# Designing a minibinder for an Actinomycetes pyridoxamine 5'-phosphate oxidase domain protein

The target is a pyridoxamine 5'-phosphate oxidase N-terminal domain-containing protein from Actinomycetes.

Target sequence: MPPETTGPRPGEKDIEDLAKARMTTADQAELFEAQTECVLSFNQDGLPTAVVMSYQVDEQGHFWCATVEGRRQVRGVDSDPRVALVVSSTGSGLTGRRMVAVRGTATVHRDREVVMDCVRRLAPRLAPEDPDAFVRLLDSPQRVVIEVVPTRVTASHDSTRLAGDGRGGRG

Starting binder: GDEEEKEFIKAAKEFAKSKFKEQEETGKIEIIDEDNIVDEAFENLLTPEELAIFKKIMMKYYPIYYAEYERRKRRR

Computed backbone of the complex, before any changes:
Amino acid sequence: MPPETTGPRPGEKDIEDLAKARMTTADQAELFEAQTECVLSFNQDGLPTAVVMSYQVDEQGHFWCATVEGRRQVRGVDSDPRVALVVSSTGSGLTGRRMVAVRGTATVHRDREVVMDCVRRLAPRLAPEDPDAFVRLLDSPQRVVIEVVPTRVTASHDSTRLAGDGRGGRG
Amino acid sequence: GDEEEKEFIKAAKEFAKSKFKEQEETGKIEIIDEDNIVDEAFENLLTPEELAIFKKIMMKYYPIYYAEYERRKRRR
Repeated sequence: MPPETTGPRPGEKDIEDLAKARMTTADQAELFEAQTECVLSFNQDGLPTAVVMSYQVDEQGHFWCATVEGRRQVRGVDSDPRVALVVSSTGSGLTGRRMVAVRGTATVHRDREVVMDCVRRLAPRLAPEDPDAFVRLLDSPQRVVIEVVPTRVTASHDSTRLAGDGRGGRG
Repeated sequence: GDEEEKEFIKAAKEFAKSKFKEQEETGKIEIIDEDNIVDEAFENLLTPEELAIFKKIMMKYYPIYYAEYERRKRRR
């Protein structure tokens, strides 16, 4: 090994070890179930924009996010369905720093039955003490939902799979 | 309309009760103020008009429940 000045810079070993932190489909599902919020990135007038949204994932792995008509994410998805979506473990109670990023195609649904089905699926996750109150709170014609069909998992990470929880396991 | 607003107000009152009950059962009661009562994810579920109403209702009811919790906690 050459003198220390030729060794890896701080953080270089973590970059080389990132493959070990990749998450299986089951690991990803655990994260999606534990977390209730995602970052949705979409195109707004030619520029990337992002918002934080509440979500749930269906049996096919599609993300469903409730919102209201006229919001920037609704207009953006209507104009350009290409999106990215990130779920992270922050605030979820899971150990470690975990995240999944997906690229996908989004569709705005306005059919009241589709919208309210999504609201009912969100309710026990966001208002476990009184899901019916949550449903009533959101039961109006202005609600819409964004469905994101993932086309590719572009990144996944679970820091607990790295030495020292990914914080540079040696000094 | 007026009927939708009345229904929203009713639902928001019930939601406030459920949020306090949830916090009491977990033993983690947080102070609610205008800056922390709504986050971006929740804001994106509501229209601007609904959000304004919701904030007023939450600010009205949460301090009442929090004061009751504090009195109960100090009791011997």

Every structure and outcome here comes from a computational model and, though plausible, has not been checked by experiment.

## Helix 2 and the positions around it

What happens when the starting binder, the first baseline, takes F8R in helix 1 and L46I in the loop after helix 2?

Predicted binding is greatly reduced. F8 rested against target L137 and the backbone of L46 hydrogen-bonded to target R71, but the variant cannot be placed reliably. Putting a charge beside a leucine is a plausible cost, although this step cannot separate the two changes.

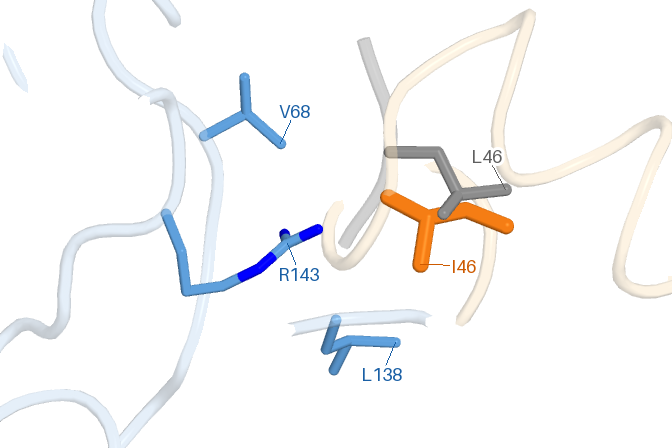
L46I near target V68, L138 and R143, with the old side chain gray, the new one orange and target residues blue. Dashes in these pictures mark polar contacts in a single prediction; the text follows the consensus of the predictions, so the two can differ.

How does F54L, in helix 3, compare with the baseline?

It comes out ahead in the prediction and becomes the baseline. F54 lay against target L137, whereas L54 has no consistent partner. Elsewhere, binder F42 gains contact with target F134, K21 meets target E129, and N44 hydrogen-bonds to target R71. The smaller side chain may let its neighbors settle more closely.

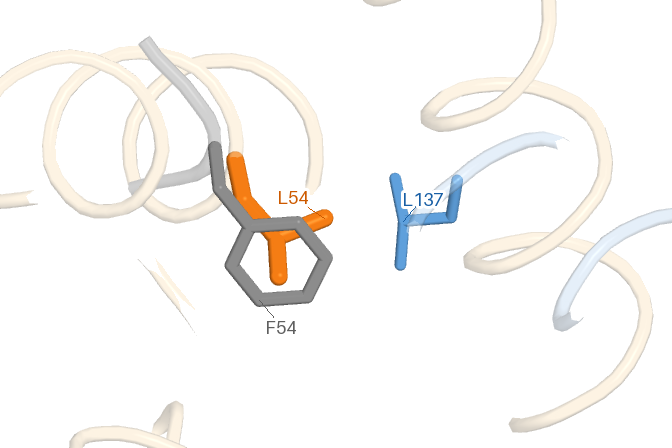
F54L beside target L137.

What follows from E4Q in helix 1 together with L45W in helix 2?

The modelled interaction gets weaker. Position 4 only grazes the target either way. L45 sat among target A66, F134 and L138. Tryptophan keeps these and reaches target S54, L122 and L126, while binder N44 loses its bond to target R71. The ring may be too bulky for this pocket despite its added contacts, though E4Q could contribute.

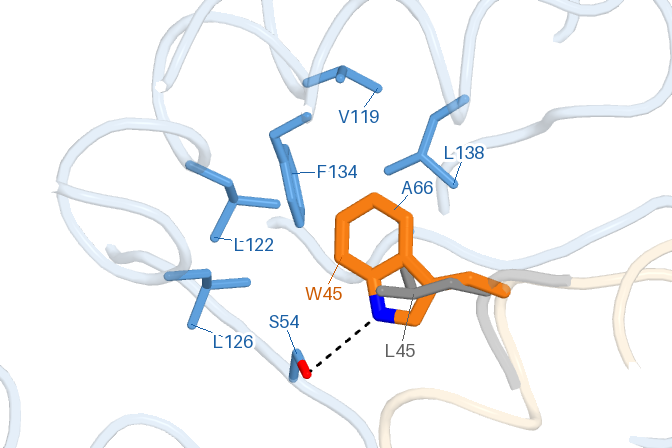
L45W among target S54, A66, L122, L126, F134 and L138.

What do N44K and L45I, neighbors in helix 2, do together?

They are predicted to diminish binding sharply, leaving no dependable bound arrangement. N44 had hydrogen-bonded to target R71 and the backbone of target V52, and through its own backbone to target T67. Lysine cannot copy an amide's bonding pattern, and isoleucine branches earlier than leucine, so either could spoil the fit.

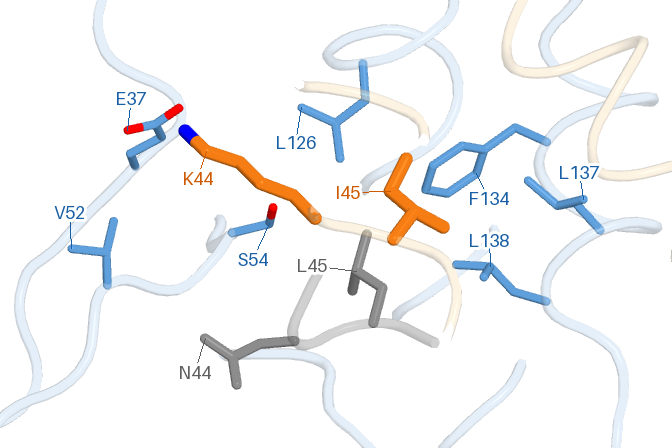
L45I and N44K laid onto the earlier design's pose, near target E37, V52, S54, F134 and L138.

How does the binder fare with A12F in helix 1 and E43A in helix 2?

It falls far behind in the prediction, and its position on the target becomes uncertain. A12 only skimmed target L137, and E43 bonded to target R71 through its backbone, which alanine also has. A large ring might crowd the helices, but the contacts do not explain the loss.

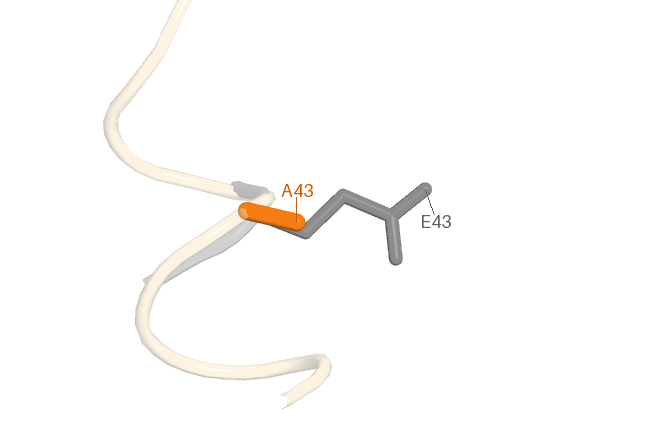
E43A, with no target residue close enough to draw.

What about L45M alone?

Predicted binding is improved, and the change is carried forward. Methionine keeps leucine's contacts with target A66, F134 and L138 and the backbone bond to target R143, and it adds target S54. Its flexible, unbranched chain probably follows the pocket's shape better. Binder K19 also gains a salt bridge with target E129, and binder E25 moves away from that like charge.

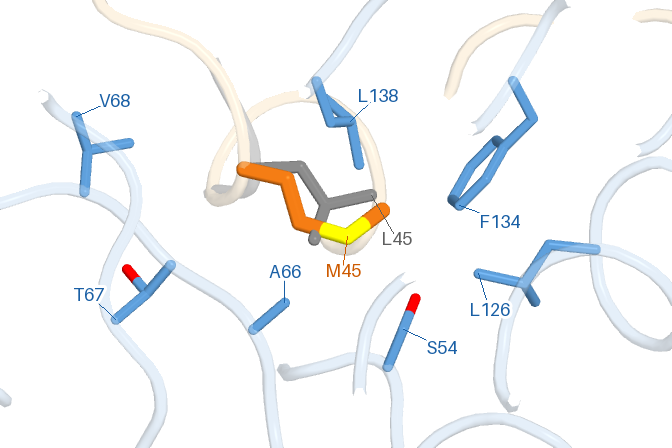
L45M among target S54, A66, L126, F134 and L138.

## The binder's tail and the middle of helix 2

What is the effect of P63K in helix 3 with R76Q at the C-terminus?

The pair is computed to be favorable and joins the baseline. Neither position holds onto the target before or after, though binder L54 now meets target L137 and binder E40 meets target V52. Removing a proline may steady helix 3, but any benefit appears indirect and cannot be assigned to one change.

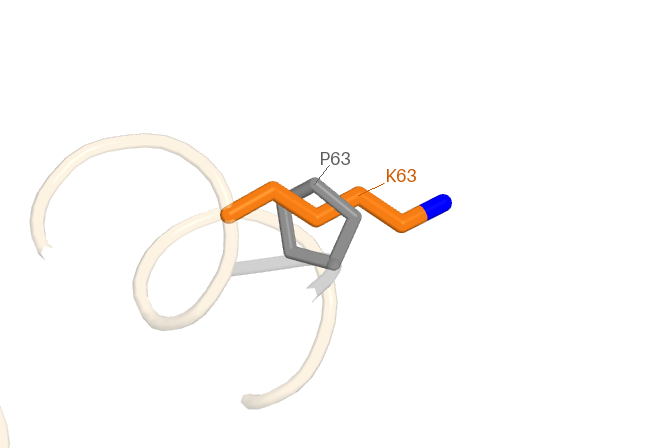
P63K, with no target residue near enough to show.

Where does F42M, in helix 2, leave the design?

The modelled interaction gets much weaker. F42 pressed against target F134 and L137, while methionine only brushes target S54 and F134. Helix 1 shifts too, with A11 leaving target R136 and L137 and E14 losing its salt bridge to target R136. A broad, rigid ring seems to support both the hydrophobic contact and the neighboring helix.

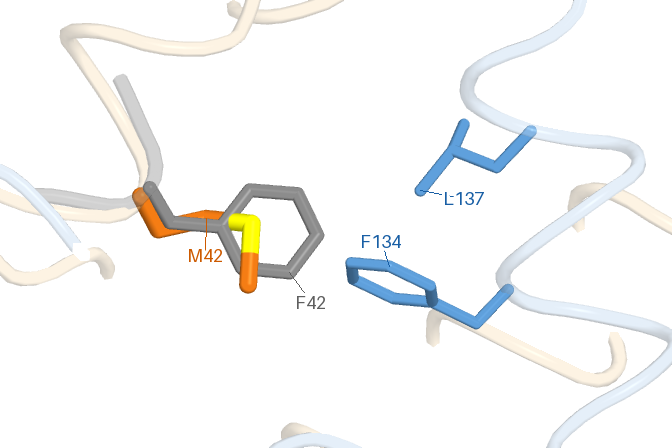
F42M beside target F134 and L137.

What comes of E14Q in helix 1 with N44T in helix 2?

This variant comes out behind in the prediction. Q14 trades the salt bridge with target R136 for a hydrogen bond to target D130 and contact with target A133. T44 keeps the backbone bond to target T67 but loses the bond to target V52, probably for lack of reach. Either loss could account for the result.

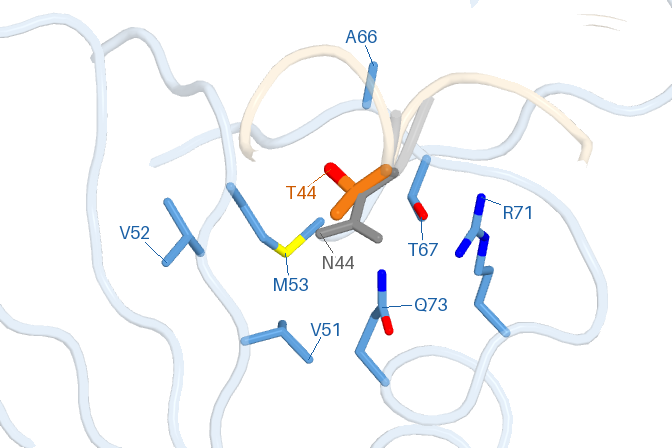
N44T near target V52, M53, T67, R71 and Q73.

## The face of helix 1

What does the charge reversal E7K do?

Predicted binding is strongly reduced. E7 had no regular partner, and K7 makes only glancing contact with target R136 and L137. Binder K10 now lies near the like charge of target R136, while A11 and E14 both lose their hold on that arginine. In this variant helix 1 appears to slip, perhaps through charge repulsion.

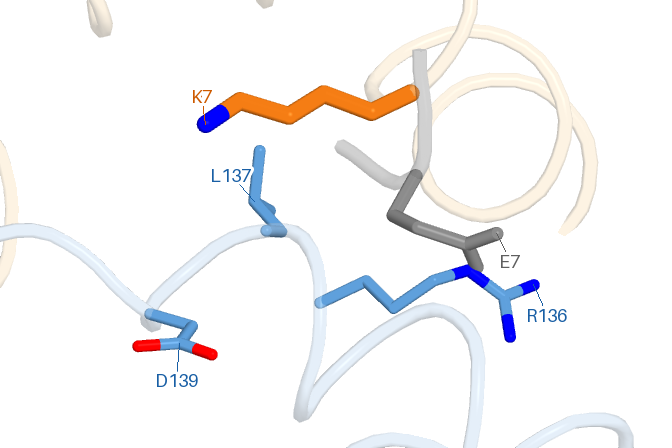
E7K near target R136, L137 and D139, with the old binder laid onto the new pose.

How does the slightly larger side chain of A11V fare?

It is computed to be unfavorable. A11 nestled against target R136 and L137, whereas valine touches target A133, F134 and L137. Binder E7 picks up a salt bridge with target R136, but E14 loses its own, F15 leaves target L137 and S18 loses contact with target D130. The extra bulk probably nudges the helix out of its seat.

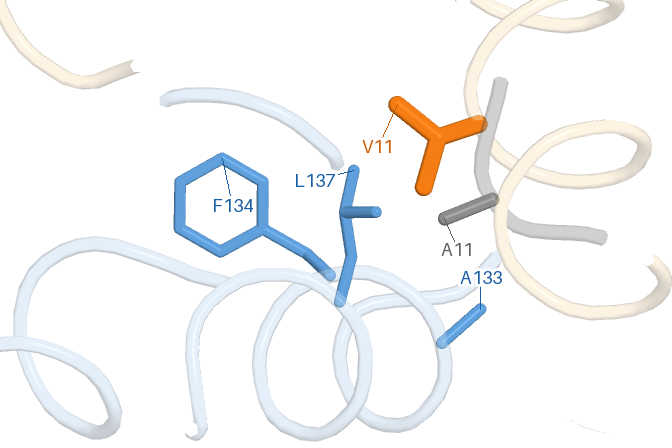
A11V near target A133, F134 and L137, with the old binder laid onto the new pose.

What results from K19R in helix 1 plus L46W in the loop?

The design drops far behind in the prediction. R19 does not keep lysine's salt bridge with target E129. W46 retains the backbone bond to target R71 and spreads over target L137, L138 and R143, while binder F42 loses target L137. The ring may displace a useful contact, though the lost salt bridge could matter too.

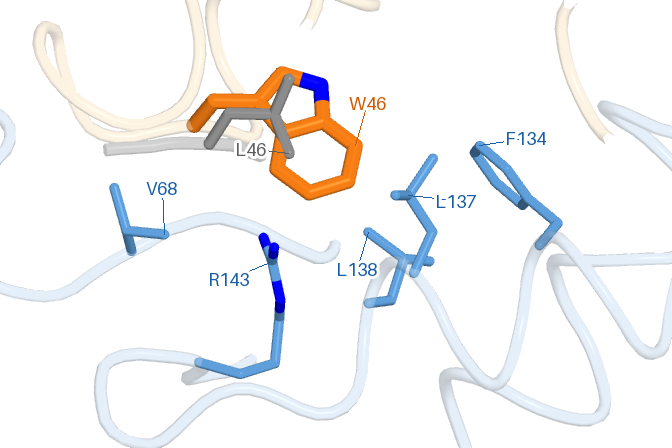
L46W among target V68, F134, L137, L138 and R143.

How does the model respond to S18K?

The change is predicted to diminish binding substantially. S18 sat against target D130 and hydrogen-bonded to it. Lysine might seem a natural partner for that acid, yet it bonds to the backbone of target L126 instead, and binder A11 and E14 lose target R136. This spot probably has room only for a short side chain.

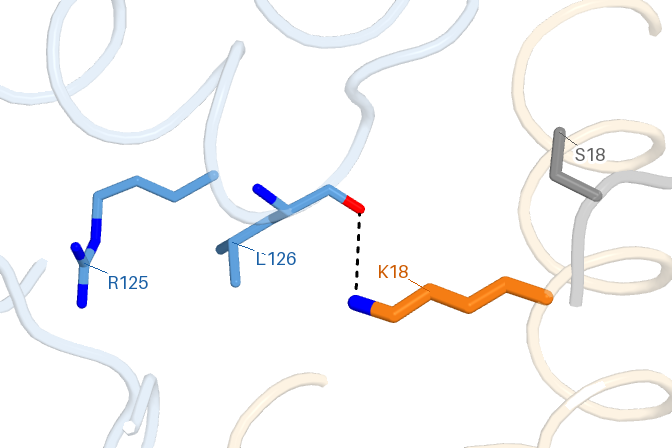
S18K near target R125 and L126, with the old binder laid onto the new pose.

## The turn after helix 2 and the adjoining helices

What happens with E4K in helix 1 and M45I in helix 2?

Predicted binding is reduced. Position 4 goes from grazing target P141 to a hydrogen bond with the backbone of target D139. I45 keeps target L138 and the backbone bond to target R143, but gives up target S54, A66 and F134, and binder F15 loses target F134 and L137. Isoleucine's shorter reach is a likely cause, though it is not tested alone.

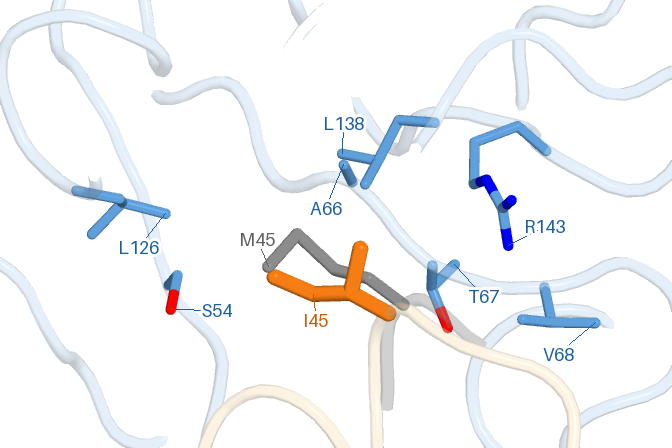
M45I among target S54, A66, L126, L138 and R143.

What if F42I in helix 2 is combined with L46Y in the loop?

The pair is computed to be highly unfavorable, and the model finds no placement it can trust. F42 had covered target F134 and L137, and the backbone of L46 had bonded to target R71. The result echoes the earlier steps that removed the ring at 42 or added one at 46, so either could be responsible.

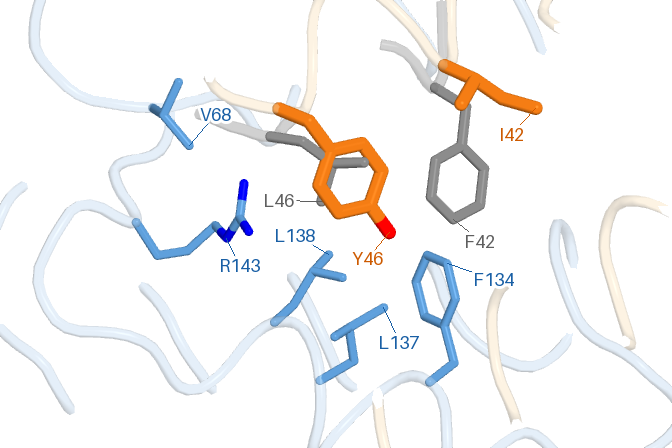
L46Y and F42I near target V68, F134, L137, L138 and R143.

What does F15M do in helix 1?

The modelled interaction weakens greatly. F15 leaned on target F134 and L137, while methionine finds no lasting contact. Binder A11 and E14 again lose target R136. As at position 42, a flexible chain seems a poor substitute for a flat ring on this patch.

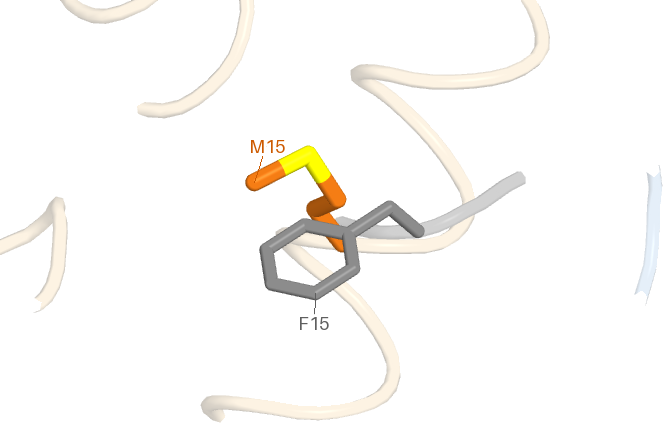
F15M with the old binder laid onto the new pose and no target residue close enough to draw.

What happens when E7K in helix 1 is paired with L46I in the loop?

Together they are predicted to boost binding, and both enter the baseline. Where E7 had no partner, K7 lies against target D139, forms a salt bridge with it and hydrogen-bonds to its backbone. I46 keeps the backbone bond to target R71, binder M45 reaches target L126, and K19 loses its salt bridge with target E129.

E7K alone fell far behind on the same baseline, so L46I makes the difference here, perhaps by adjusting the turn so that lysine can reach the acid. Its own contacts do not show how. The result also casts suspicion on F8R in the first step, although that baseline was different.

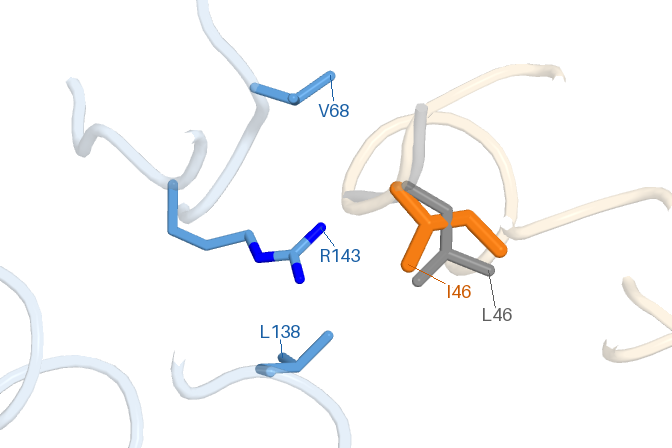
L46I near target V68, L138 and R143.

How does T47Q, in the same loop, turn out?

It comes out behind in the prediction. Glutamine keeps threonine's contact with target Q142 and adds target V68, but binder E50 loses its salt bridge with target R143 and K7 sits less closely against target D139. Threonine often caps the start of a helix, so it may help position E50 in helix 3.

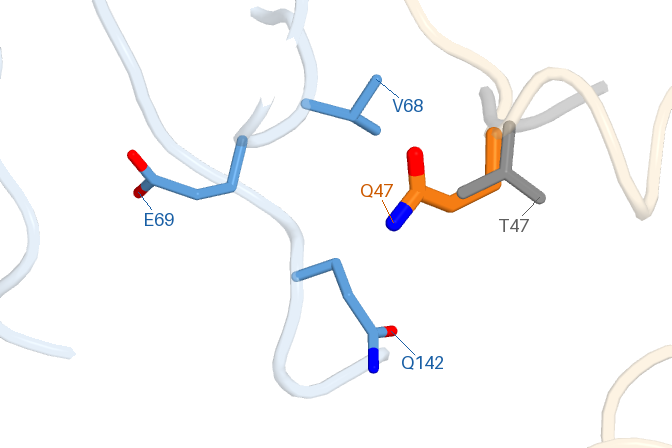
T47Q near target V68, E69 and Q142.

## What the target asks of a binder

The best design carries E7K, L45M, L46I, F54L, P63K and R76Q. It comes out far ahead of the start in the prediction, with a confidently modelled interface.

Final binder: GDEEEKKFIKAAKEFAKSKFKEQEETGKIEIIDEDNIVDEAFENMITPEELAILKKIMMKYYKIYYAEYERRKRRQ

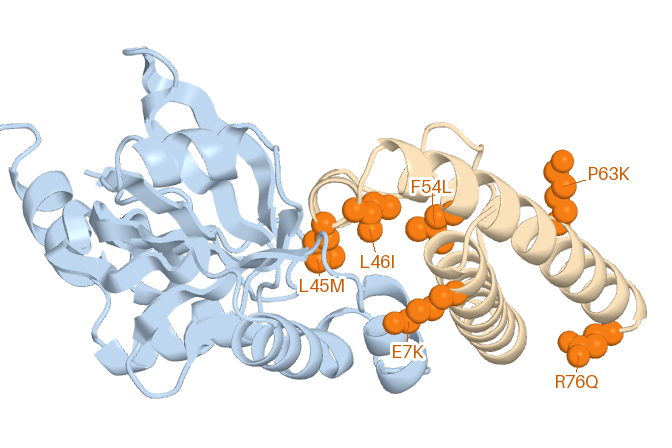
The final complex, with the target pale blue, the binder pale orange and the side chains that differ from the start as orange spheres.

The predictions favor a hydrophobic center built around target F134, L137 and L138. Binder F15 and F42 cover F134 and L137 with aromatic rings, and F8 adds to the contact with L137. Position 45 suits a long, flexible methionine, which reaches target S54, A66, L126, F134 and L138. Positions 11 and 18 do best small, with alanine against target R136 and L137 and serine bonded to target D130. Leucine is preferred to phenylalanine at 54.

Around this center, the model favors keeping binder N44 for its bonds to target V52 and T67, a compact aliphatic residue at 46, and threonine at 47. Salt bridges join binder E14 to target R136, E50 to target R143, and K7 to target D139, though K7 helps only in the company of I46.

The predictions argue against removing the rings at 15 and 42 or enlarging 11, 18 and 47. Less certainly, since they were tried only in pairs, they disfavor a charge at 8, replacing N44, isoleucine at 45, and large rings at 45 or 46. Extra contacts at one position tend not to pay when they unseat helix 1 or break the polar contacts nearby.